Student: The target is UPF0235 protein IPM54_15470 from Polyangiaceae, possibly just one domain of it. A nanobody sits against its strands and nearby loops.

Target: MSQPPNSLPGEWDRLEVSERAGAVRFSVHVRPRSSRSAIIGVRDGSLDVALTSPPAEGAANDELRKLLARAFEVTRRDVNIIVGLASRSKLIEINGITPALVRELLSKAKR

Starting nanobody: QVQLVESGGGLVQAGGSLRLACIASGRTSSIDLVAWFRQAPGKEREFVAAIQWDGDFTYYGESVKGRFTISRDNAKNTVYLQMNRLKPEDTAVYFCAAVEKGRRGSDELTLFGFWGQGTQVTVSS

Structure prediction before any mutation:
């Protein structure tokens, strides 16, 4: 039975994820002006993400789409910012994955 | 086709409460997500809250988190926005909007294909 020792039911299970019609939705909180572009963890049910860009700019949204596409092994076309284009808090939809795959890929990216 | 009609707006003193309703009609089974947006004079339209039509997922804008609650009554095809501890900066026209199942868009205005006409909320100090 595969239970990773470093991802006990806590960090990635705390991400609130909904599923519909071959896509997942979850919220993201952006830490702008960071030294690197990275997924940090989970904060209040949201994915906590660092970006190098200043907040509320098109470059930051492009950076976010690129980061998430890489992490979830999908194309940038599959990553949609449904609400919050000018906000640090965003609702994201990713097509072509499941909640289980989201958690699996997050666990893999942190290893 | 989906039609959305808002109601429940009005004048209220700061610290007060209002409950908005968004009544959906037409092909309501095609609705995926319902959201409230607001727009104050001279400002861009701002996201307020969203609820999944056929589920428990809710999401709130930062400026209203903890004060507003979005909910749904499936029997009445109605989404509610309970607004508590209202502040003068909550003054705006509030719009209900819906995303159709299977719809994909690049931004909020194109993704939300159905919009109500809006209801005015005015919070006096």
């Amino acid at each position: 039975m595969s239970q990773p020792p470093n991802s006990l039911p806590g960090e990635w299970d705390r991400l609130e994820v909904s599923e519909r019609a071959g896509a997942v939705r979850f919220s993201v909180h952006v830490r702008p002006r960071s030294s690197r572009s990275a997924i940090i963890g989970v904060r209040d049910g949201s994915l906590d993400v660092a970006l190098t860009s200043p907040p509320a700019e098109g470059a930051a949204n492009d950076e976010l789409r690129k980061l998430l596409a890489r992490a979830f092994e999908v194309t940038r076309r599959d990553v949609n910012i449904i609400v919050g284009l000018a906000s640090r808090s965003k609702l994201i939809e990713i097509n072509g994955i499941t909640p289980a795959l989201v958690r699996e890929l997050l666990s893999k990216a942190k290893r | 086709q989906v039609q959305l009609v808002e109601s429940g707006g009005g004048l209220v003193q700061a610290g007060g409460s209002l409950r908005l309703a968004c009544i959906a009609s037409g092909r309501t089974s095609s609705i995926d997500l319902v959201a409230w947006f607001r727009q104050a004079p001279g400002k861009e339209r701002e996201f307020v809250a969203a609820i999944q039509w056929d589920g428990d997922f809710t999401y709130y804008g930062e400026s209203v988190k903890g004060r507003f609650t979005i909910s749904r009554d499936n029997a009445k095809n109605t989404v509610y926005l309970q607004m508590n501890r209202l502040k003068p900066e909550d003054t705006a026209v509030y719009f209900c909007a819906a995303v159709e199942k299977g719809r994909r868009g690049s931004d909020e205005l194109t993704l939300f294909g159905f919009w109500g006409q809006g209801t005015q909320v005015t919070v006096s100090s």

What does the site offer?

Tutor: The target presents charged Arg20 and Arg25, polar Ser18 and Ser89, and nonpolar Ile82, Val83 and Leu91. All structures and binding outcomes here come from computation, not measurement. Numbering runs sequentially along each chain, not by an antibody scheme. Swapped residues are the binder's, and those they touch are the target's. Each variant is compared with the template, the best design so far.

Student: Gly105 in CDR3 grazes Asn80. How would Gly105Ser fare?

Tutor: Likely on par, so the template stays. Serine only grazes Ile81, apparently adding little.

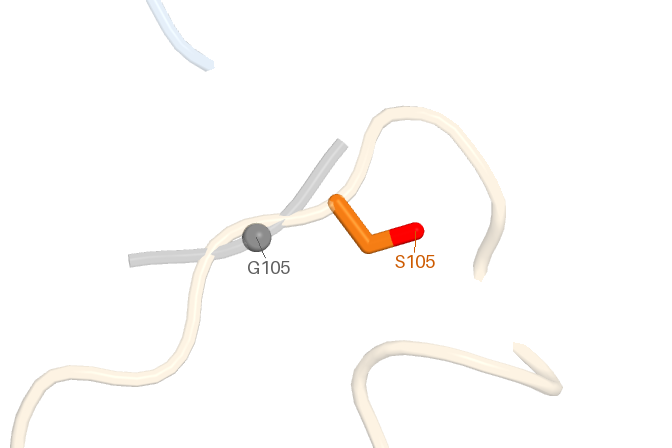
Gly105Ser, with no target residue near enough to draw; close-ups show old side chains gray, new ones orange and target residues blue. Here and below, any dashes link polar atoms that lie close in one sampled model; the text goes by what most predictions agree on, which may be fewer bonds.

Student: Leu33 in CDR1 lightly touches Arg25 and Ile82. Is Leu33His an improvement?

Tutor: No, a large predicted step backward. No reliable binding arrangement emerges; perhaps leucine's shape supports the loop in a way histidine cannot.

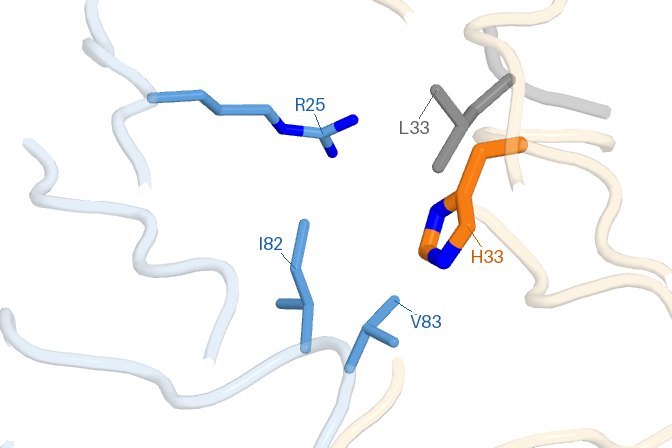
Leu33His with target Arg25, Ile82 and Val83.

Student: Tyr59 in CDR2 packs against Ser27 and Leu91 and hydrogen-bonds to the backbone of Ser89 and Lys90. Does Tyr59Phe bind more tightly or more loosely?

Tutor: More tightly, by prediction, and it becomes the template. Without the hydroxyl, the ring lies against all those residues and Val83 too. Snug nonpolar packing seems worth more here than the hydrogen bonds.

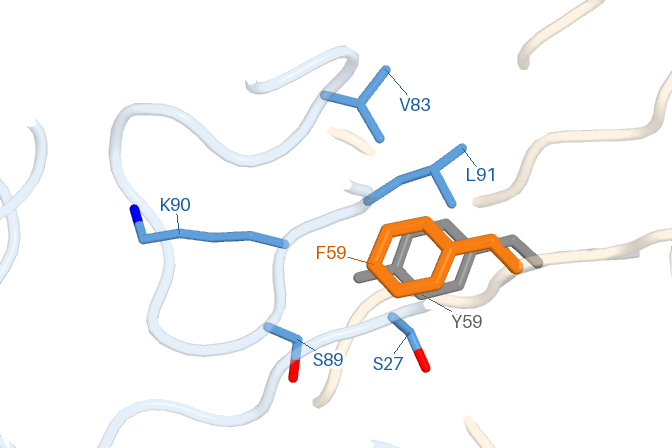
Tyr59Phe with target Ser27, Val83, Ser89, Lys90 and Leu91.

Student: In CDR2, Asp54 grazes Arg20, and Phe57 rests on Ser18, Phe26 and Leu91. CDR3's Glu108 contacts Val83 and bonds to Gly84's backbone. Should I prioritize Asp54Trp with Phe57Met and Glu108Tyr?

Tutor: No, predicted binding falls sharply. The model finds no convincing placement, and the loss cannot be assigned to any one swap.

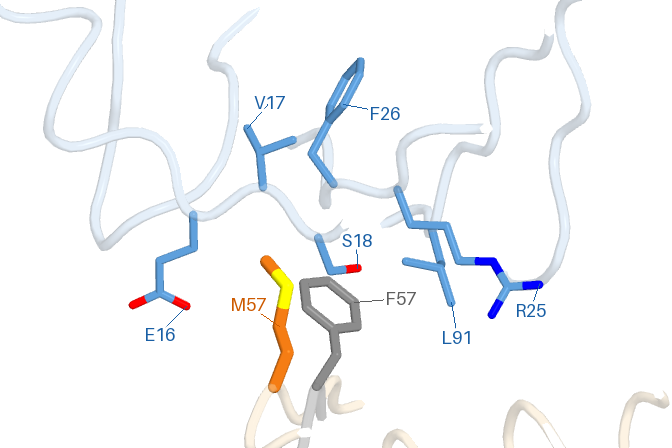
Phe57Met with target Glu16, Val17, Ser18, Arg25, Phe26 and Leu91.

Student: Asp32 in CDR1 forms salt bridges with Arg20 and Arg25. Is binding preserved with Asp32Glu?

Tutor: No, it is predicted to drop. The bridges survive, but binder Gln52 loses its hydrogen bond to Ser18, and binder Phe57 leaves Phe26. The longer acid may nudge its neighbours out of place.

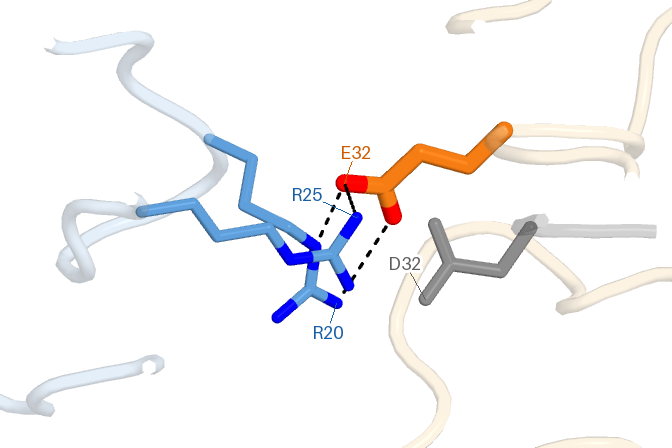
Asp32Glu with target Arg20 and Arg25.

Student: Phe59 spans Ser27, Val83, Ser89, Lys90 and Leu91. Should Phe59Val go into affinity maturation?

Tutor: No, it is expected to undermine binding. Valine reaches only Leu91, suggesting this spot needs a ring's breadth as well as nonpolar character.

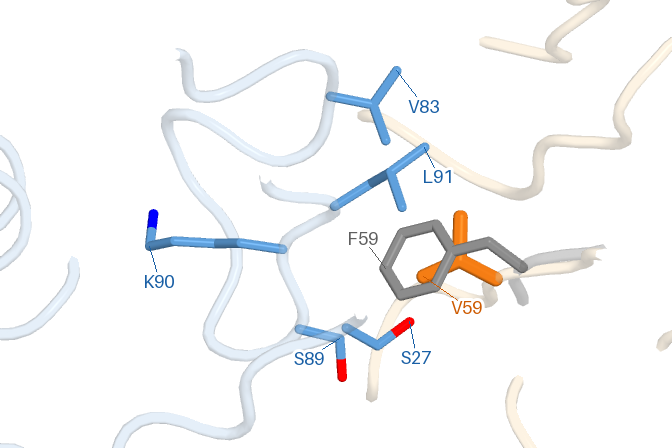
Phe59Val with target Ser27, Val83, Ser89, Lys90 and Leu91.

Student: Asp107 in CDR3 brushes Leu85. How would Asp107Leu fare?

Tutor: Likely level with the template, which stays. Leucine finds no lasting contact, so its greasiness probably goes unused.

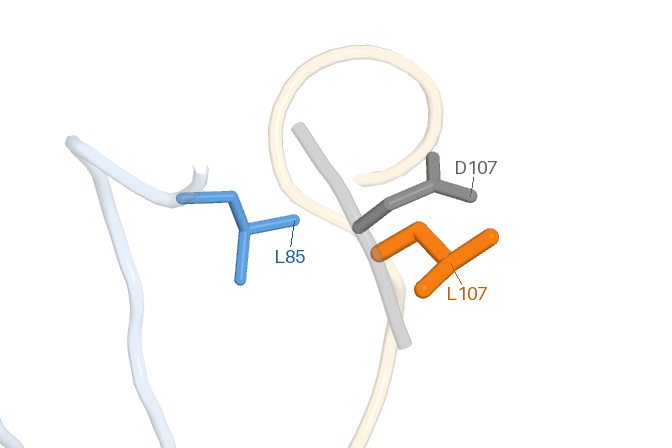
Asp107Leu with target Leu85.

Student: Leu33 skims Arg25 and Ile82, Phe59 covers the patch around Leu91, and CDR3's Leu111 leans on Ile82. Is Leu33Arg with Phe59Tyr and Leu111Ile an improvement?

Tutor: No, the prediction is far worse, with no dependable docking. Arginine near Arg25 could be repelled, and tyrosine undoes an earlier gain, but their shares are unknown.

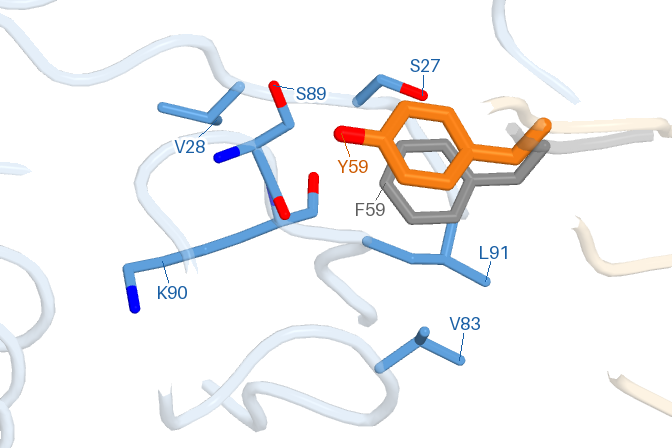
Phe59Tyr with target Ser27, Val28, Val83, Ser89, Lys90 and Leu91.

Student: Phe112 in CDR3 packs against Val83. Is Phe112Tyr tighter or looser?

Tutor: Looser, in the model. Tyrosine hydrogen-bonds to Ile82's backbone, but the binder shifts, losing contacts including Gln52's bond to Ser18 and Glu108's packing against Val83. Accommodating the hydroxyl seems to cost more than it returns.

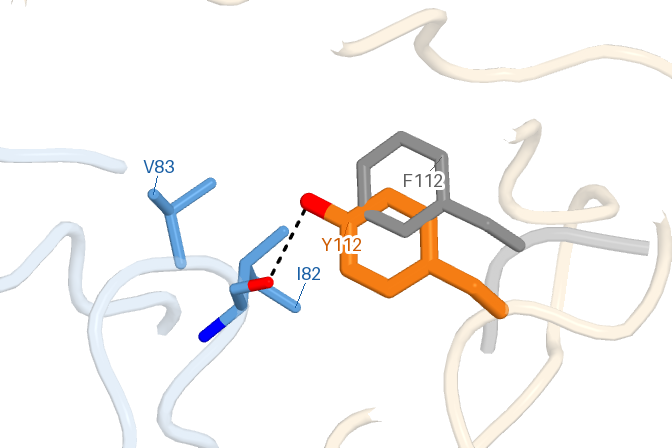
Phe112Tyr with target Ile82 and Val83.

Student: Asp32 pairs with both arginines, CDR3's Arg104 hydrogen-bonds to Asn95, and Phe112 meets Val83. Should I prioritize Asp32Glu with Arg104Lys and Phe112Leu?

Tutor: No, computed binding falls steeply. Lys104 and Leu112 hold no steady contact, while Glu32 keeps its bridges but nears the like-charged Glu93. Asp32Glu hurts alone, and the others probably add to the loss.

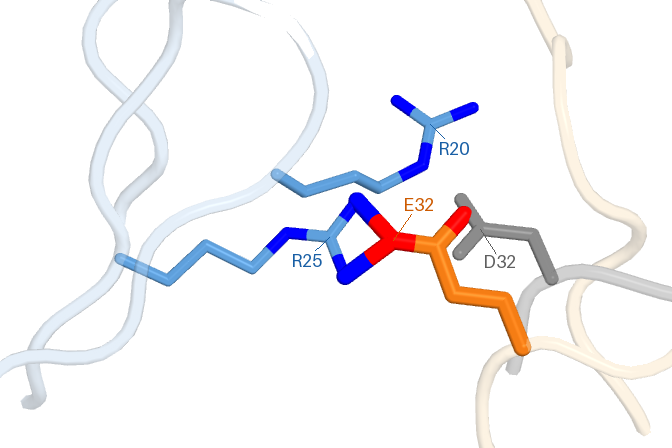
Asp32Glu with target Arg20 and Arg25.

Student: Asp32 bridges the arginines, Phe59 lies across the Leu91 patch, and CDR3's Leu109 has no steady partner. Is binding preserved with Asp32Ser, Phe59Tyr and Leu109Arg?

Tutor: No, predicted binding is reduced despite some new contacts elsewhere. Ser32 manages just a hydrogen bond to Arg25, Tyr59 keeps only Val83 and Leu91, and Arg109 finds no partner. Lost charge pairing and packing may both matter.

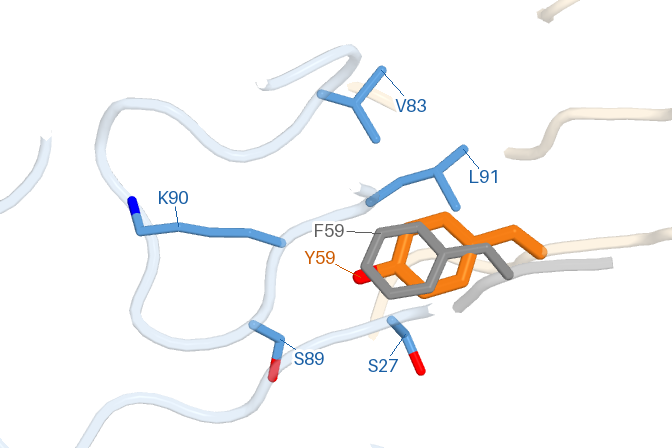
Phe59Tyr with target Ser27, Val83, Ser89, Lys90 and Leu91.

Student: Phe57 rests on Ser18, Phe26 and Leu91, CDR3's Lys101 grazes Arg20, and Leu111 contacts Ile82. Should Phe57Gln with Lys101Glu and Leu111Tyr go into maturation?

Tutor: No, the set is expected to weaken binding. Tyr111 adds hydrogen bonds to Arg25 and Glu93, but Gln57 retains only Ser18, and Glu101 merely grazes Arg20. Losing the ring at 57 is a plausible cause, though not isolated.

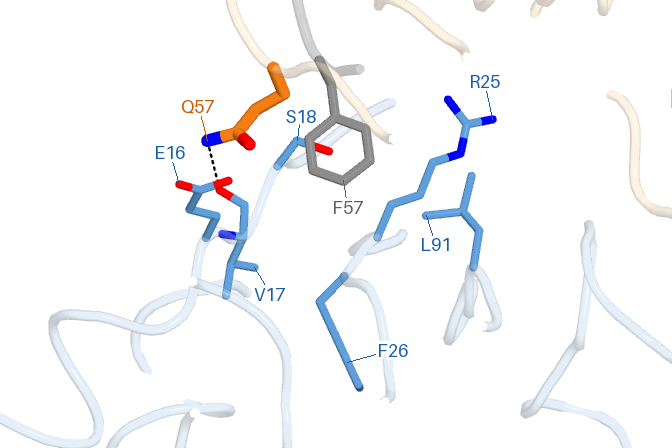
Phe57Gln with target Glu16, Val17, Ser18, Arg25, Phe26 and Leu91.

Student: Gln52 in CDR2 hydrogen-bonds to Ser18 and packs against Arg20. How would Gln52Glu fare?

Tutor: Likely better, making it the new template. Glutamate keeps both contacts and adds salt bridges to Arg20 and Arg25. Being nearly the same shape, it probably supplies complementary charge without disturbing the fit.

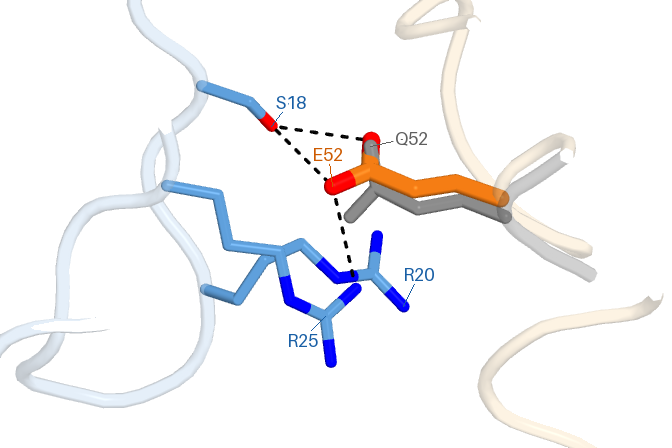
Gln52Glu with target Ser18, Arg20 and Arg25.

Student: Glu52 now engages Ser18 and both arginines. Is Glu52Phe an improvement?

Tutor: No, a big step backward in the prediction. The ring lies against Arg25, but the hydrogen bond and salt bridges vanish. Packing apparently cannot replace them.

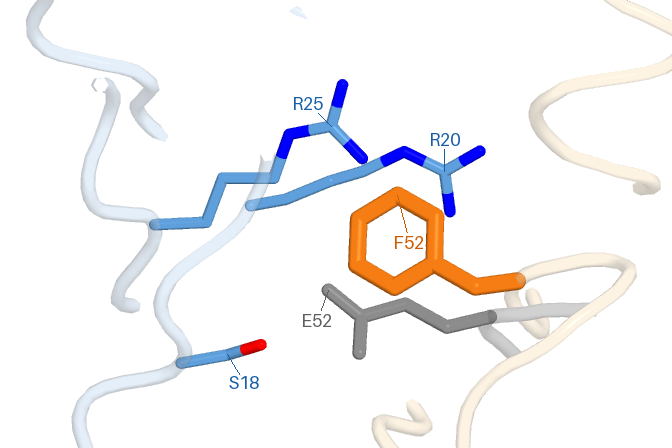
Glu52Phe with target Ser18, Arg20 and Arg25.

Student: Lys101 has no steady contact in this template. Is Lys101Tyr tighter or looser?

Tutor: Neither; it is modelled to bind about as well, so the template stays. Tyrosine packs against Arg20 and hydrogen-bonds to it, and these contacts don't explain the lack of gain.

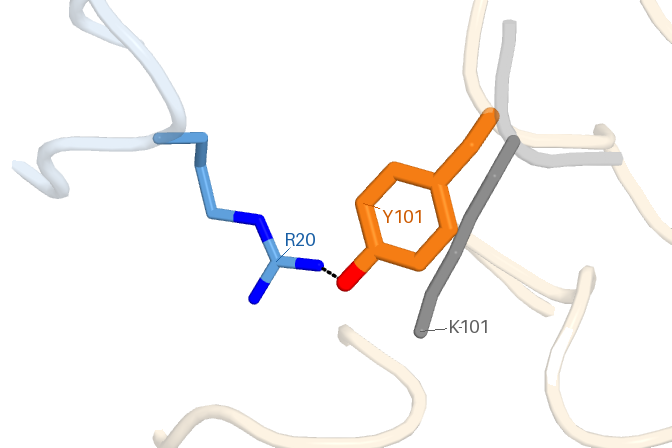
Lys101Tyr with target Arg20.

Student: Gly55 in CDR2 brushes Arg20, Lys101 is unengaged, and CDR3's Ser106 brushes Ile81. Should I prioritize Gly55Ser with Lys101Tyr and Ser106Gly?

Tutor: Yes, predicted binding rises, and all three enter the template. Each touches lightly: Ser55 at Ser18, Tyr101 at Arg20 and Ala21, Gly106 from Asn80 to Ile82. Elsewhere, binder Asp54 gains a salt bridge to Arg20, binder Glu108 pairs backbone to backbone with Ile82, and binder Leu109 settles on Leu85. The loops may sit better, though no single swap can claim the credit.

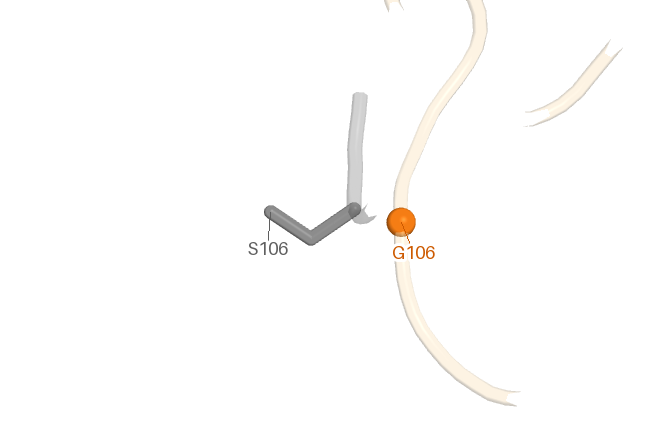
Ser106Gly, with no target residue near enough to draw.

Student: Leu33 skims Arg25, Ile82 and Leu91, CDR3's Arg103 has no steady partner, and Gly106 skims Asn80 to Ile82. Is binding preserved with Leu33Ala, Arg103Ile and Gly106Ala?

Tutor: No, it is predicted to fall greatly. Ala33 grazes only Arg25, Ala106 only Asn80, and Ile103 stays unengaged. Losing leucine's support or glycine's flexibility could be responsible.

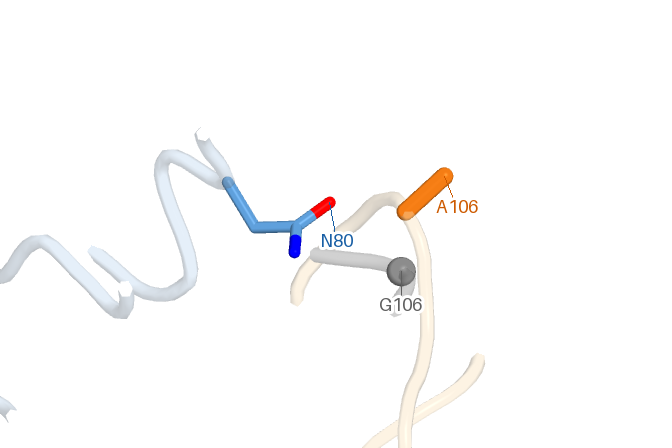
Gly106Ala with target Asn80.

Student: Tyr101 lightly touches Arg20 and Ala21. Should Tyr101Arg go into maturation?

Tutor: Optional; predicted binding seems unaffected, and the template stays. Arginine brings like charge near Arg20, and binder Glu108 loses a bond to Leu85's backbone, yet the position appears tolerant.

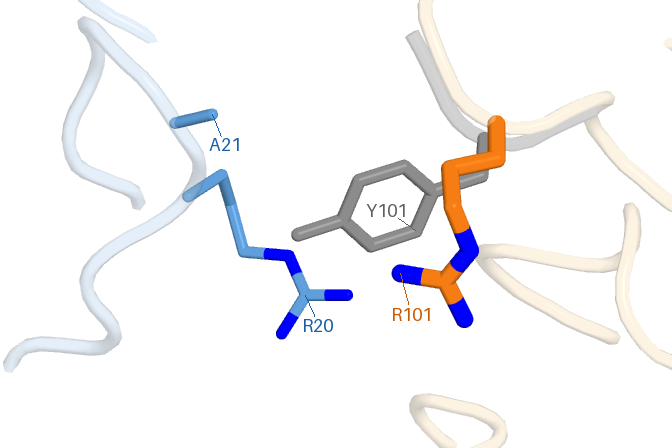
Tyr101Arg with target Arg20 and Ala21.

Student: Which design is best overall?

Tutor: The one carrying Gln52Glu, Gly55Ser, Tyr59Phe, Lys101Tyr and Ser106Gly. It is predicted to bind far better than the start, with a confidently modelled interface.

Final nanobody: QVQLVESGGGLVQAGGSLRLACIASGRTSSIDLVAWFRQAPGKEREFVAAIEWDSDFTFYGESVKGRFTISRDNAKNTVYLQMNRLKPEDTAVYFCAAVEYGRRGGDELTLFGFWGQGTQVTVSS

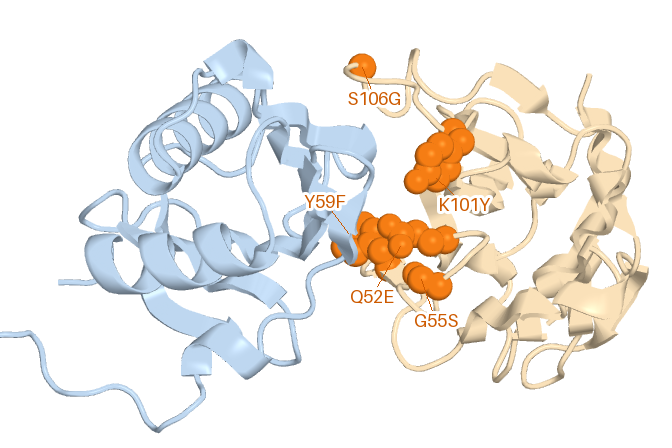
The final complex, with target pale blue, binder pale orange and side chains that differ from the start as orange spheres.

Student: What does this target want from a binder?

Tutor: The predictions favor acids of the right length facing its Arg20 and Arg25: binder Asp32 and Glu52, joined by Asp54. They favor phenylalanine at binder positions 59 and 112 against the target's Val83, with Phe59 also covering Leu91, and, less certainly, at 57. Binder Glu108 holds the target's backbone from Ile82 to Leu85, with Leu109 and Leu111 packing alongside.

They also favor keeping binder Leu33, since every variant replacing it does far worse, though only histidine is tried alone. Position 101 is permissive, and the swaps at 105 and 107 change little. Avoid lengthening Asp32, putting a ring at 52, shrinking Phe59, or adding a hydroxyl to Phe59 or Phe112.